Reading an antibody interface on a bacterial single-stranded DNA-binding protein

The target is a bacterial single-stranded DNA-binding protein, or possibly one domain of it; proteins of this family coat and protect exposed single strands of DNA. The binder is an antibody Fv, made of a VH and a VL domain. No laboratory binding data enter this account: every structure and every effect described is computed. Residues are numbered sequentially along each chain shown.

Target sequence: MFCQNLCIFSGRLGSDPEVKEFDWGTVLKFGIAVDMPRMDKTTNTWVNETSWANCEFIESKDNFGKGKGKTIRSLRKGDVVHVHTRFQNKDKFITFRVVDIFPEQKPREDSSYDLGGEPRSQRPAV

Starting design: VH: EVKLEESGGGLVQPGGSMKLSCVASRFGAIYSTINWVRQSPEKGLEWVAQIDKDGGTIATHYAESVKGRFTISRDDSKSSVYLQMNNLRAEDTGIYYCTGGAFTNWGQGTLVTVSA VL: DIVMTQAAPSVPVTPGESVSISCRSSKSLVDSNGHNALYWFLQRPGQSPQLLIYRASKRESGVPDRFSGSGSGTAFTLRISRVEAEDVGVYYCMQSLELPYTFGAGTKLELK

The predicted pose of the binder on its target:
Amino acid sequence: MFCQNLCIFSGRLGSDPEVKEFDWGTVLKFGIAVDMPRMDKTTNTWVNETSWANCEFIESKDNFGKGKGKTIRSLRKGDVVHVHTRFQNKDKFITFRVVDIFPEQKPREDSSYDLGGEPRSQRPAV
Amino acid sequence: EVKLEESGGGLVQPGGSMKLSCVASRFGAIYSTINWVRQSPEKGLEWVAQIDKDGGTIATHYAESVKGRFTISRDDSKSSVYLQMNNLRAEDTGIYYCTGGAFTNWGQGTLVTVSA
Amino acid sequence: DIVMTQAAPSVPVTPGESVSISCRSSKSLVDSNGHNALYWFLQRPGQSPQLLIYRASKRESGVPDRFSGSGSGTAFTLRISRVEAEDVGVYYCMQSLELPYTFGAGTKLELK
Repeated sequence: MFCQNLCIFSGRLGSDPEVKEFDWGTVLKFGIAVDMPRMDKTTNTWVNETSWANCEFIESKDNFGKGKGKTIRSLRKGDVVHVHTRFQNKDKFITFRVVDIFPEQKPREDSSYDLGGEPRSQRPAV
Repeated sequence: EVKLEESGGGLVQPGGSMKLSCVASRFGAIYSTINWVRQSPEKGLEWVAQIDKDGGTIATHYAESVKGRFTISRDDSKSSVYLQMNNLRAEDTGIYYCTGGAFTNWGQGTLVTVSA
Repeated sequence: DIVMTQAAPSVPVTPGESVSISCRSSKSLVDSNGHNALYWFLQRPGQSPQLLIYRASKRESGVPDRFSGSGSGTAFTLRISRVEAEDVGVYYCMQSLELPYTFGAGTKLELK
């Protein structure tokens, strides 16, 4: 049985991922700031309206610290990611269960032997 | 994978204060739930306090025997959880462990002795 | 508060034998999902507690299959088949249905 429930968006982490442990496994939680530009007719300029998506990734005990879970655990505030998710109602909130996640590569500076980079996040929040 | 380490225990007189630390050093992830559990020969294992973070919301819970005297707190920038213990009594003597929300990972424990 | 009772303070055992450790709760531990909120721990001498069983009957990862849990509601049993020397220590049950979480007094497994 299959129903269409796919939400695709990109954005940057609003905080480091949180780890919530349960007896059966672990839930990794993080928020993504998704910028959606619109034309402000009052100023005739483009502005970003930020929408927040509360994402969760579920790890079973068998998959702990592997694959996508390992990737998520390595993320930090400001990291840019692209996610494929399925939304779910959770009490009074909508949450997005992560199916796939694709972090953006860190910018590479000079190819010299000093590879000191910018901080992971360079994008403004809003 | 998670490594929990308690510190701050020692000898203290009744009525004194002491602050315990629990460091969760692993990959910078923020642990949502940490529990303090203590152990004494007389009472065995006894849950003491819990701190639970859900996004921006922090909830704290205490055993009745320590409510009003103990305060649990966290500093996520240091991957640390603290237990401030005030007005200590002889019955607070024991080994104090920190453990996660699912009780799968436990630190090595830190001994607290409350004695005149 | 939910009272957890382990009636036997110690159980003597010969290596290779099987043993059962009992735990009772003052209230049903069945949660809203139908699971028993019951844990078993082993504490070996000089060590921190080690989780053995969750949900009354599920083995934690890395726990040998000679450990098994059973029971539901208010009565629970931990069974250890073919006891080995490293199984010596104190076994605790704990309920996680509601705060405050509460432990049994422990049952010491001793070699004869």

The site centers on a target strand running from Glu18 to Phe22, with loop residues such as Asp16, Asp23, Lys61 and Phe64 around it. It mixes charged side chains with a few nonpolar ones. In the starting model, VH CDR-H1 pairs with the strand through backbone hydrogen bonds from Ile30 and Ser32, while Tyr31 rests on Val19 and Glu21. VH Lys53 forms a salt bridge with Glu18. On the other side, VL Arg55 pairs with Asp23 and VL Glu60 with Lys61.

What happens when CDR-H3 and the VL framework change together, in VH p.Gly101Pro/VL p.Tyr54Phe?

This variant is predicted to bind far more weakly, so the starting design remains the working design. Gly101 originally makes a backbone hydrogen bond to target Glu21, and Tyr54 rests on Asp23 and Lys61. With both substitutions the model finds no reliable placement, so no new contacts can be read. Phenylalanine keeps the aromatic ring, which perhaps makes proline the more disruptive half, but the pair does not separate them.

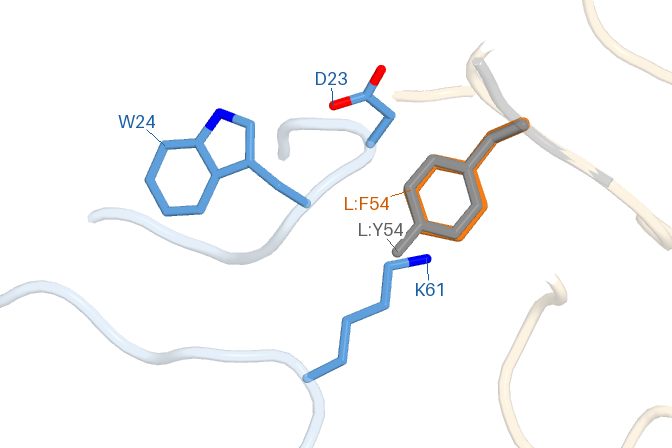
VL p.Tyr54Phe laid onto the earlier design's pose, near target Asp23, Trp24 and Lys61, with the old side chain gray, the new one orange and the target's residues blue. Dashes in these pictures mark polar contacts in a single prediction; the discussion ignores those that don't recur across predictions.

Two glycines in VH, one in CDR-H1 and one in CDR-H2, give way to larger polar residues in p.Gly28Lys/p.Gly55Asn. Does the interface gain?

The variant is predicted to bind more tightly and becomes the working design. Gly28 only grazes Asp16 and Arg76, whereas Lys28 forms a salt bridge with Asp16. Asn55 trades a slight touch on Glu18 for slight touches on Lys29 and Phe93. The new attraction between opposite charges is a likely contributor, though the two substitutions are not tested apart.

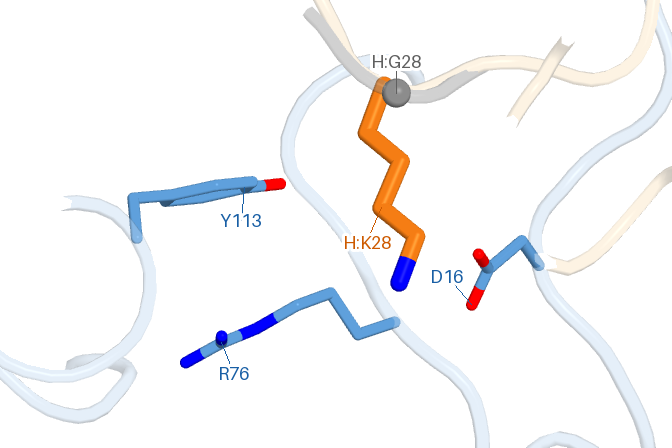
VH p.Gly28Lys with target Asp16, Arg76 and Tyr113.

Now CDR-H1 and CDR-H3 each receive a bulkier side chain: what does VH p.Ala29Thr/p.Thr104Tyr do?

It is predicted to bind more weakly, and the working design stands. Locally there are gains: Thr29 rests on Val19, and Tyr104 both touches and hydrogen-bonds Glu21. But the pose shifts. VH Asp54 gains a salt bridge with Lys29, and Asn55 and Gly56 gain backbone hydrogen bonds to Glu18, while Ile30 loses its contact with Asp16 and Glu18 and its backbone pairing with Val19. Those losses at Ile30 may outweigh the gains.

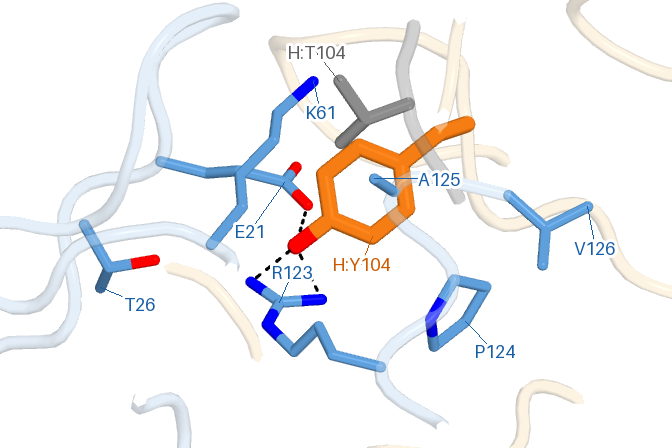
VH p.Thr104Tyr with target Glu21, Thr26, Lys61, Arg123, Pro124, Ala125 and Val126.

Would three VH substitutions, one in CDR-H1 and two in CDR-H3, fare differently, as in p.Ser32Val/p.Gly101Ala/p.Asn105His?

This variant is predicted to bind more tightly, and all three substitutions are carried forward. Ser32 hydrogen-bonds the backbone of Val19 through its side chain; Val32 gives that up but lies against Glu18, Val19 and Lys20, keeping its backbone pairing with Val19. Ala101 retains the backbone hydrogen bond to Glu21 and adds contact with it, and His105 reaches Phe64. The shifted pose costs Asp52 its salt bridge with Lys20, and Lys53 and Ala102 lose some contact. Greater nonpolar contact probably helps, but no single substitution can claim the gain.

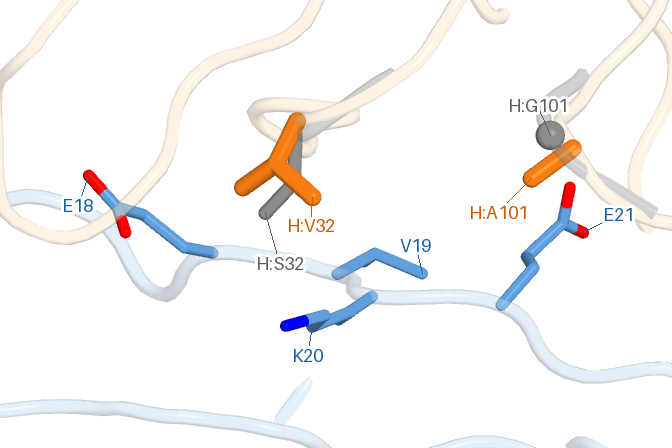
VH p.Ser32Val and p.Gly101Ala with target Glu18, Val19, Lys20 and Glu21.

How does the working design respond to a small step in CDR-H3 and the loss of a charge in CDR-L2, in VH p.Gly100Ala/VL p.Arg55Asn?

It is predicted to bind far more weakly, and the variant is set aside. Gly100 merely grazes Glu21, but Arg55 rests on Asp23 and forms a salt bridge with it. The altered complex has no dependable pose. Asparagine carries no charge to pair with Asp23, a plausible part of the problem, although Ala100 may contribute too.

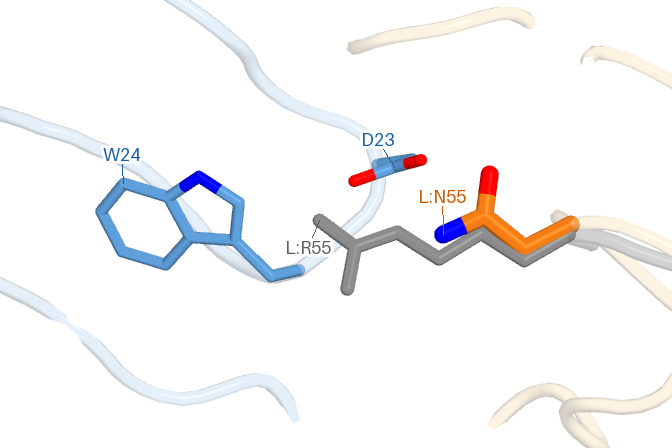
VL p.Arg55Asn laid onto the earlier design's pose, near target Asp23 and Trp24.

Suppose two recent changes are reversed while Ala101 stays: what follows from VH p.Val32Ser/p.His105Asn?

The variant is predicted to bind more weakly, so Val32 and His105 remain. Ser32 recovers its hydrogen bond to the backbone of Val19 and adds one to Glu18, yet it now rests only on Lys20. Asn105 hardly meets Phe64, which His105 rests against. Even a new salt bridge between VH Asp54 and Lys20 does not rescue the prediction. Polar contacts seem not to repay the nonpolar contact given up here.

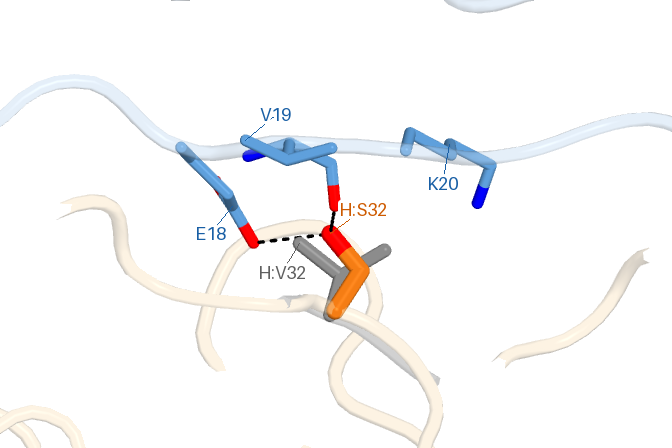
VH p.Val32Ser with target Glu18, Val19 and Lys20.

What if side chains are trimmed at three places at once, with VH p.Lys28Gly/p.His105Asn/VL p.Glu60Ala?

Predicted binding is weaker, and the working design is kept. Lys28 no longer pairs with Asp16 in this pose; it rests on Leu115 and sits near the like-charged Arg76. Gly28 only brushes Arg73 and Arg76. Asn105 again loses the contact with Phe64, and Ala60 has no steady contact where Glu60 had a salt bridge with Lys61. Losing that charge pair is a reasonable partial explanation, but three changes are mixed together.

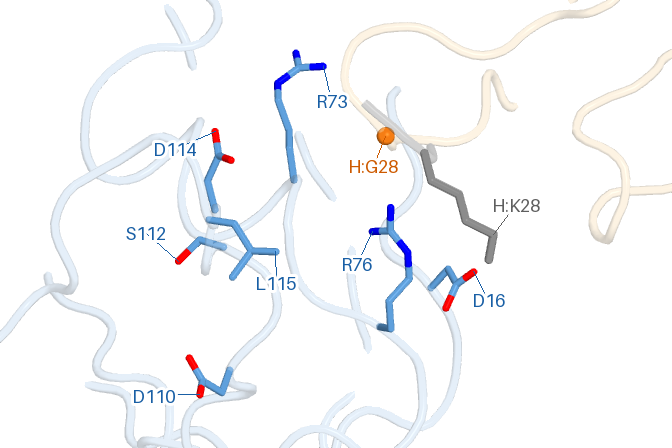
VH p.Lys28Gly with target Asp16, Arg73, Arg76, Asp110, Ser112, Asp114 and Leu115.

Can aliphatic side chains stand in for aromatic ones in CDR-H1 while VL also changes, in VH p.Phe27Val/p.Tyr31Ile/VL p.Arg55Ala?

This variant is predicted to bind far more weakly and is not adopted. Phe27 rests on Arg73, Tyr31 on Val19 and Glu21, and Arg55 pairs with Asp23. After the substitutions the model cannot place the binder with confidence. Two aromatic rings and a positive charge disappear together, which may leave too little to hold the pose.

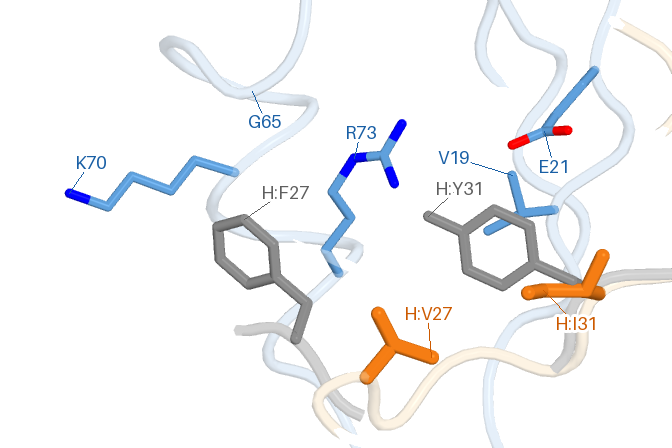
VH p.Tyr31Ile and p.Phe27Val with target Val19, Glu21, Gly65, Lys70 and Arg73.

Perhaps a larger aromatic ring suits position 31. What does VH p.Tyr31Trp/VL p.Glu60Phe give?

It is predicted to bind far more weakly, leaving the working design unchanged. Trp31 still rests on Val19 and Glu21, but Phe60 only grazes Asp23 and Lys61, without the salt bridge Glu60 makes to Lys61. The pose shifts, bringing hydrogen bonds to Glu21 from VH Ala102, Thr104 and His105, while Ala101 loses its packing there. The missing charge pair is a plausible cause, though tryptophan is not cleared of blame.

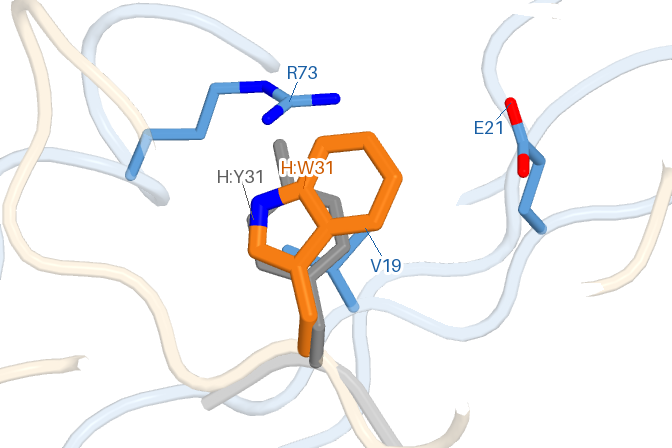
VH p.Tyr31Trp with target Val19, Glu21 and Arg73.

And a charged side chain at the same position, alongside a change in CDR-H2: how does VH p.Tyr31Lys/p.Lys53His fare?

The variant is predicted to bind far more weakly, and both original residues stay. Tyr31 supplies contact with Val19 and Glu21, and Lys53 supplies a salt bridge with Glu18. No trustworthy pose emerges once they are replaced. Lysine lacks the aromatic surface of tyrosine, which may matter against Val19, but the histidine could be equally responsible.

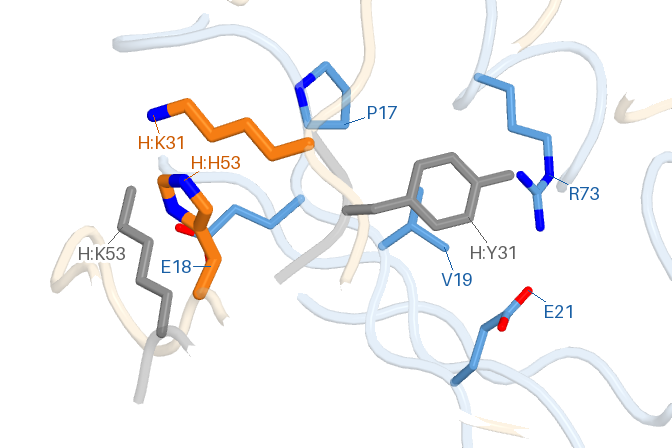
VH p.Tyr31Lys and p.Lys53His with target Pro17, Glu18, Val19, Glu21 and Arg73.

Are gentler changes tolerated in CDR-H1, where VH p.Ile30Val/p.Tyr31Phe alters two neighbors only slightly?

Weaker binding is predicted here too, and the working design holds its place. Val30 keeps its contact with Glu18 and its backbone pairing with Val19, but loses Asp16 and the backbone hydrogen bond to Pro17. Phe31 still rests on Val19 and Glu21. Elsewhere, His105 exchanges its packing on Phe64 for a hydrogen bond to Glu21. Valine is smaller than isoleucine, which may explain its shorter reach.

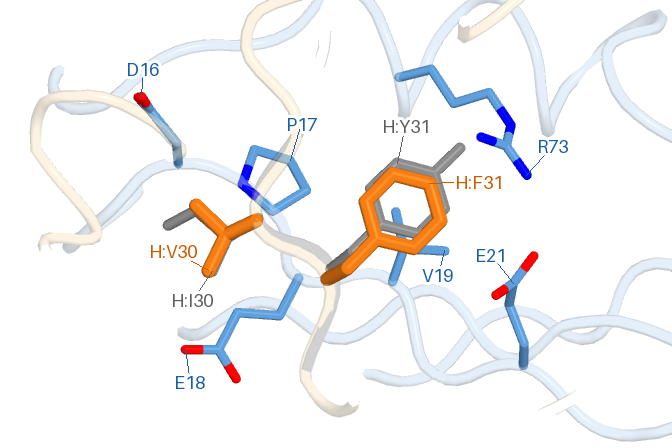
VH p.Ile30Val and p.Tyr31Phe with target Asp16, Pro17, Glu18, Val19, Glu21 and Arg73.

What does a negative charge do at the VL framework position near Lys61, in VH p.Ala29Gly/VL p.Tyr54Asp?

The prediction is far weaker binding, and neither substitution is kept. Asp54 does form a salt bridge with Lys61, but the packing of Tyr54 on Asp23 and Lys61 is gone, and neighboring Arg55 loses its salt bridge with Asp23. Gly29 keeps only a light touch on Pro17. The added negative charge may disturb the pairing between Arg55 and Asp23.

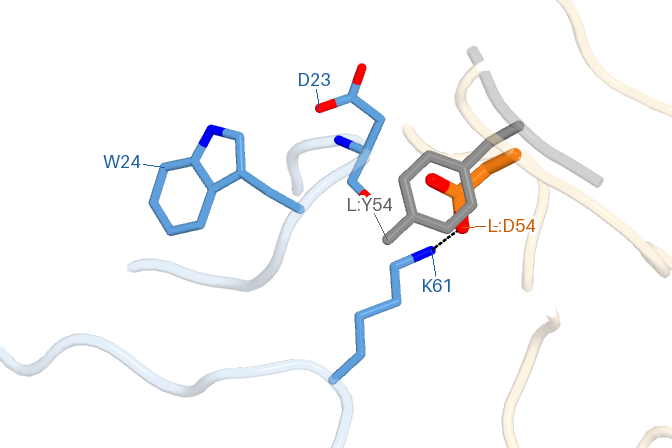
VL p.Tyr54Asp with target Asp23, Trp24 and Lys61.

Could a small polar residue serve at VH position 27, with a trimmed CDR-L2, in VH p.Phe27Asn/VL p.Ser61Gly?

It is predicted to bind more weakly, so Phe27 and Ser61 stay. Asn27 just brushes Arg73 and Arg76, where Phe27 rests on Arg73; Gly61 loses even the slight contact of VL Ser61 with target Lys61 and Asp62. In the shifted pose Ala29 meets Val19 and Lys53 gains contact with Glu18, but Ala101 loses both its contacts with Glu21, and His105 leaves Phe64. Asparagine's smaller, nonaromatic side chain probably covers Arg73 less well.

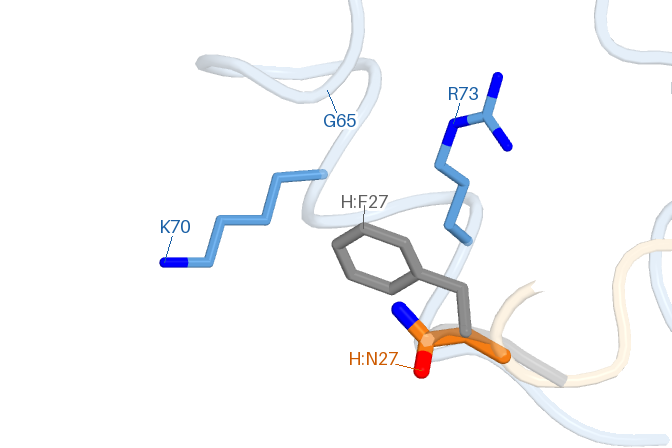
VH p.Phe27Asn with target Gly65, Lys70 and Arg73.

If valine is smaller at position 30, is something larger preferable, as in VH p.Ile30Phe/VL p.Tyr39Phe?

This variant is predicted to bind far more weakly, and Ile30 remains. Phe30 keeps its backbone pairing with Pro17 and Val19 and its contact with Glu18, losing only Asp16. Phe39 loses a faint touch on Asp23. The pose shifts, yet these modest differences do not explain so large a drop.

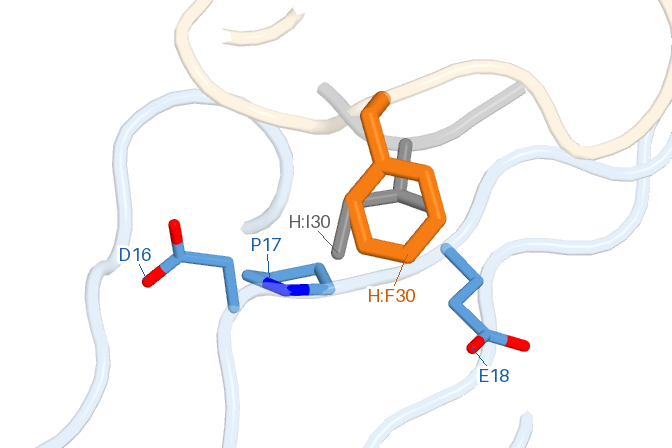
VH p.Ile30Phe with target Asp16, Pro17 and Glu18.

What if Lys28 is removed again, this time with an acidic residue in CDR-H3, in VH p.Lys28Gly/p.Ala101Glu?

Far weaker binding is predicted, and the working design is unchanged. Ala101 rests on Glu21 and hydrogen-bonds it through the backbone; the substituted complex has no settled pose. Glutamate would bring a negative charge toward Glu21, so repulsion is a fair suspicion, with the loss of Lys28 a possible second factor.

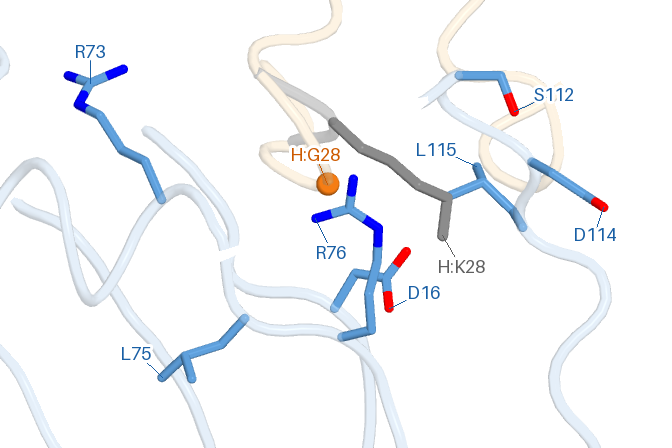
VH p.Lys28Gly with target Asp16, Arg73, Leu75, Arg76, Ser112, Asp114 and Leu115.

An earlier pair returns, now in a design that carries Val32, Ala101 and His105: what does VH p.Ala29Thr/p.Thr104Tyr do in this setting?

It is predicted to bind more tightly, and both substitutions join the working design. Thr104 only grazes Lys61, but Tyr104 rests on Glu21, Phe22, Asp23, Gly25, Lys61 and Phe64, and its side chain hydrogen-bonds the backbone of Phe22, Asp23 and Gly25. Thr29 meets Val19 and Arg73. VH Val2 also gains contact with Arg73, and Ala102 with Glu21. Tyrosine's large ring and polar hydroxyl plausibly suit this mixed surface. In the earlier background Tyr104 reached only Glu21, so the surrounding residues appear to matter.

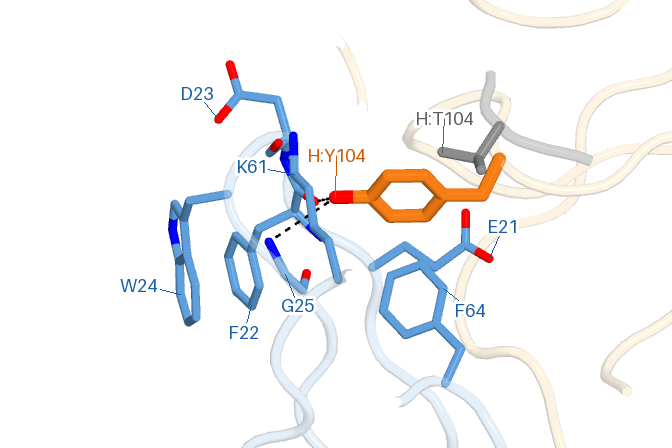
VH p.Thr104Tyr with target Glu21, Phe22, Asp23, Trp24, Gly25, Lys61 and Phe64.

Does CDR-H1 accept a positive charge next to a phenylalanine, in VH p.Tyr31Phe/p.Val32Arg?

The variant is predicted to bind far more weakly and is not carried forward. Phe31 still rests on Val19 and Glu21 but loses the hydrogen bond Tyr31 now makes to Arg73. Arg32 gains a salt bridge with Glu18 and keeps its backbone pairing, yet gives up Val32's packing on Val19 and Lys20 and lies close to Lys29. His105 gains a hydrogen bond to Glu21, while Ala102 loses its contacts with Glu21 and Phe22. Crowding two positive charges together is a likely cost.

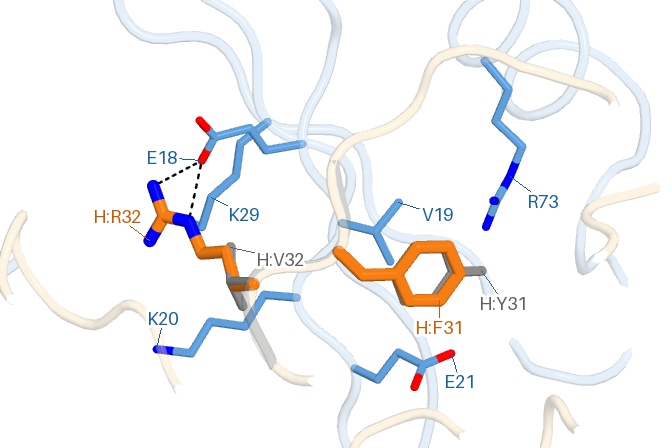
VH p.Val32Arg and p.Tyr31Phe with target Glu18, Val19, Lys20, Glu21, Lys29 and Arg73.

The best design overall is therefore the one that gained Thr29 and Tyr104. It differs from the start by seven substitutions, all in VH: p.Gly28Lys/p.Ala29Thr/p.Ser32Val/p.Gly55Asn/p.Gly101Ala/p.Thr104Tyr/p.Asn105His. It is predicted to bind far more tightly than the starting design.

Final design: VH: EVKLEESGGGLVQPGGSMKLSCVASRFKTIYVTINWVRQSPEKGLEWVAQIDKDNGTIATHYAESVKGRFTISRDDSKSSVYLQMNNLRAEDTGIYYCTGAAFYHWGQGTLVTVSA VL: DIVMTQAAPSVPVTPGESVSISCRSSKSLVDSNGHNALYWFLQRPGQSPQLLIYRASKRESGVPDRFSGSGSGTAFTLRISRVEAEDVGVYYCMQSLELPYTFGAGTKLELK

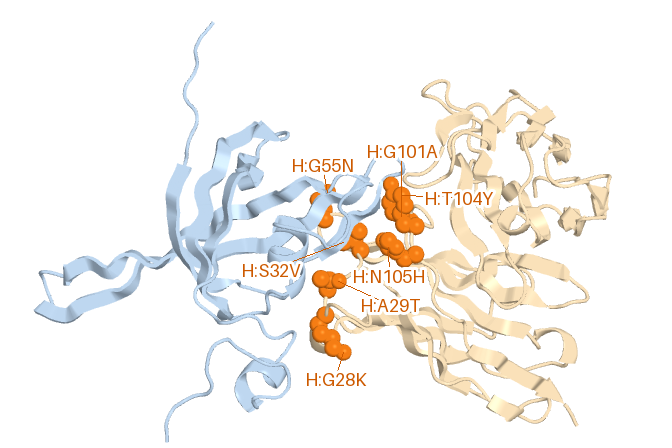
The whole final complex, with the target pale blue, the binder pale orange and the side chains that differ from the start shown as orange spheres.

What does this target want from a binder? The predictions favor a VH CDR-H1 that pairs with the strand through its backbone and covers it with well-matched side chains. Isoleucine does best at position 30, where valine and phenylalanine both appear in weaker variants. Tyrosine is favored at 31: isoleucine, lysine, tryptophan and phenylalanine all accompany losses, so an aromatic ring alone may not suffice. Position 32 favors nonpolar valine over serine or arginine, and 27 favors phenylalanine near Arg73. Lys28 also seems worth keeping, though its contacts vary between poses and its role is unsettled.

In CDR-H3, position 101 favors a small residue: alanine features in a gain, proline and glutamate in large losses. His105 is favored over asparagine for reaching Phe64, and Tyr104 offers broad contact, but its benefit appears only together with Thr29 and after the neighboring changes. Lys53 in CDR-H2 is best left to pair with Glu18.

From VL, the predictions favor complementary charge, with Arg55 facing Asp23 and Glu60 facing Lys61, and Tyr54 resting between those two target residues. What to avoid is losing these charge pairs, placing acid beside Glu21, or adding positive charge near Lys29. Most of these substitutions were tried in combination, so each lesson is a well-supported guess rather than an isolated effect.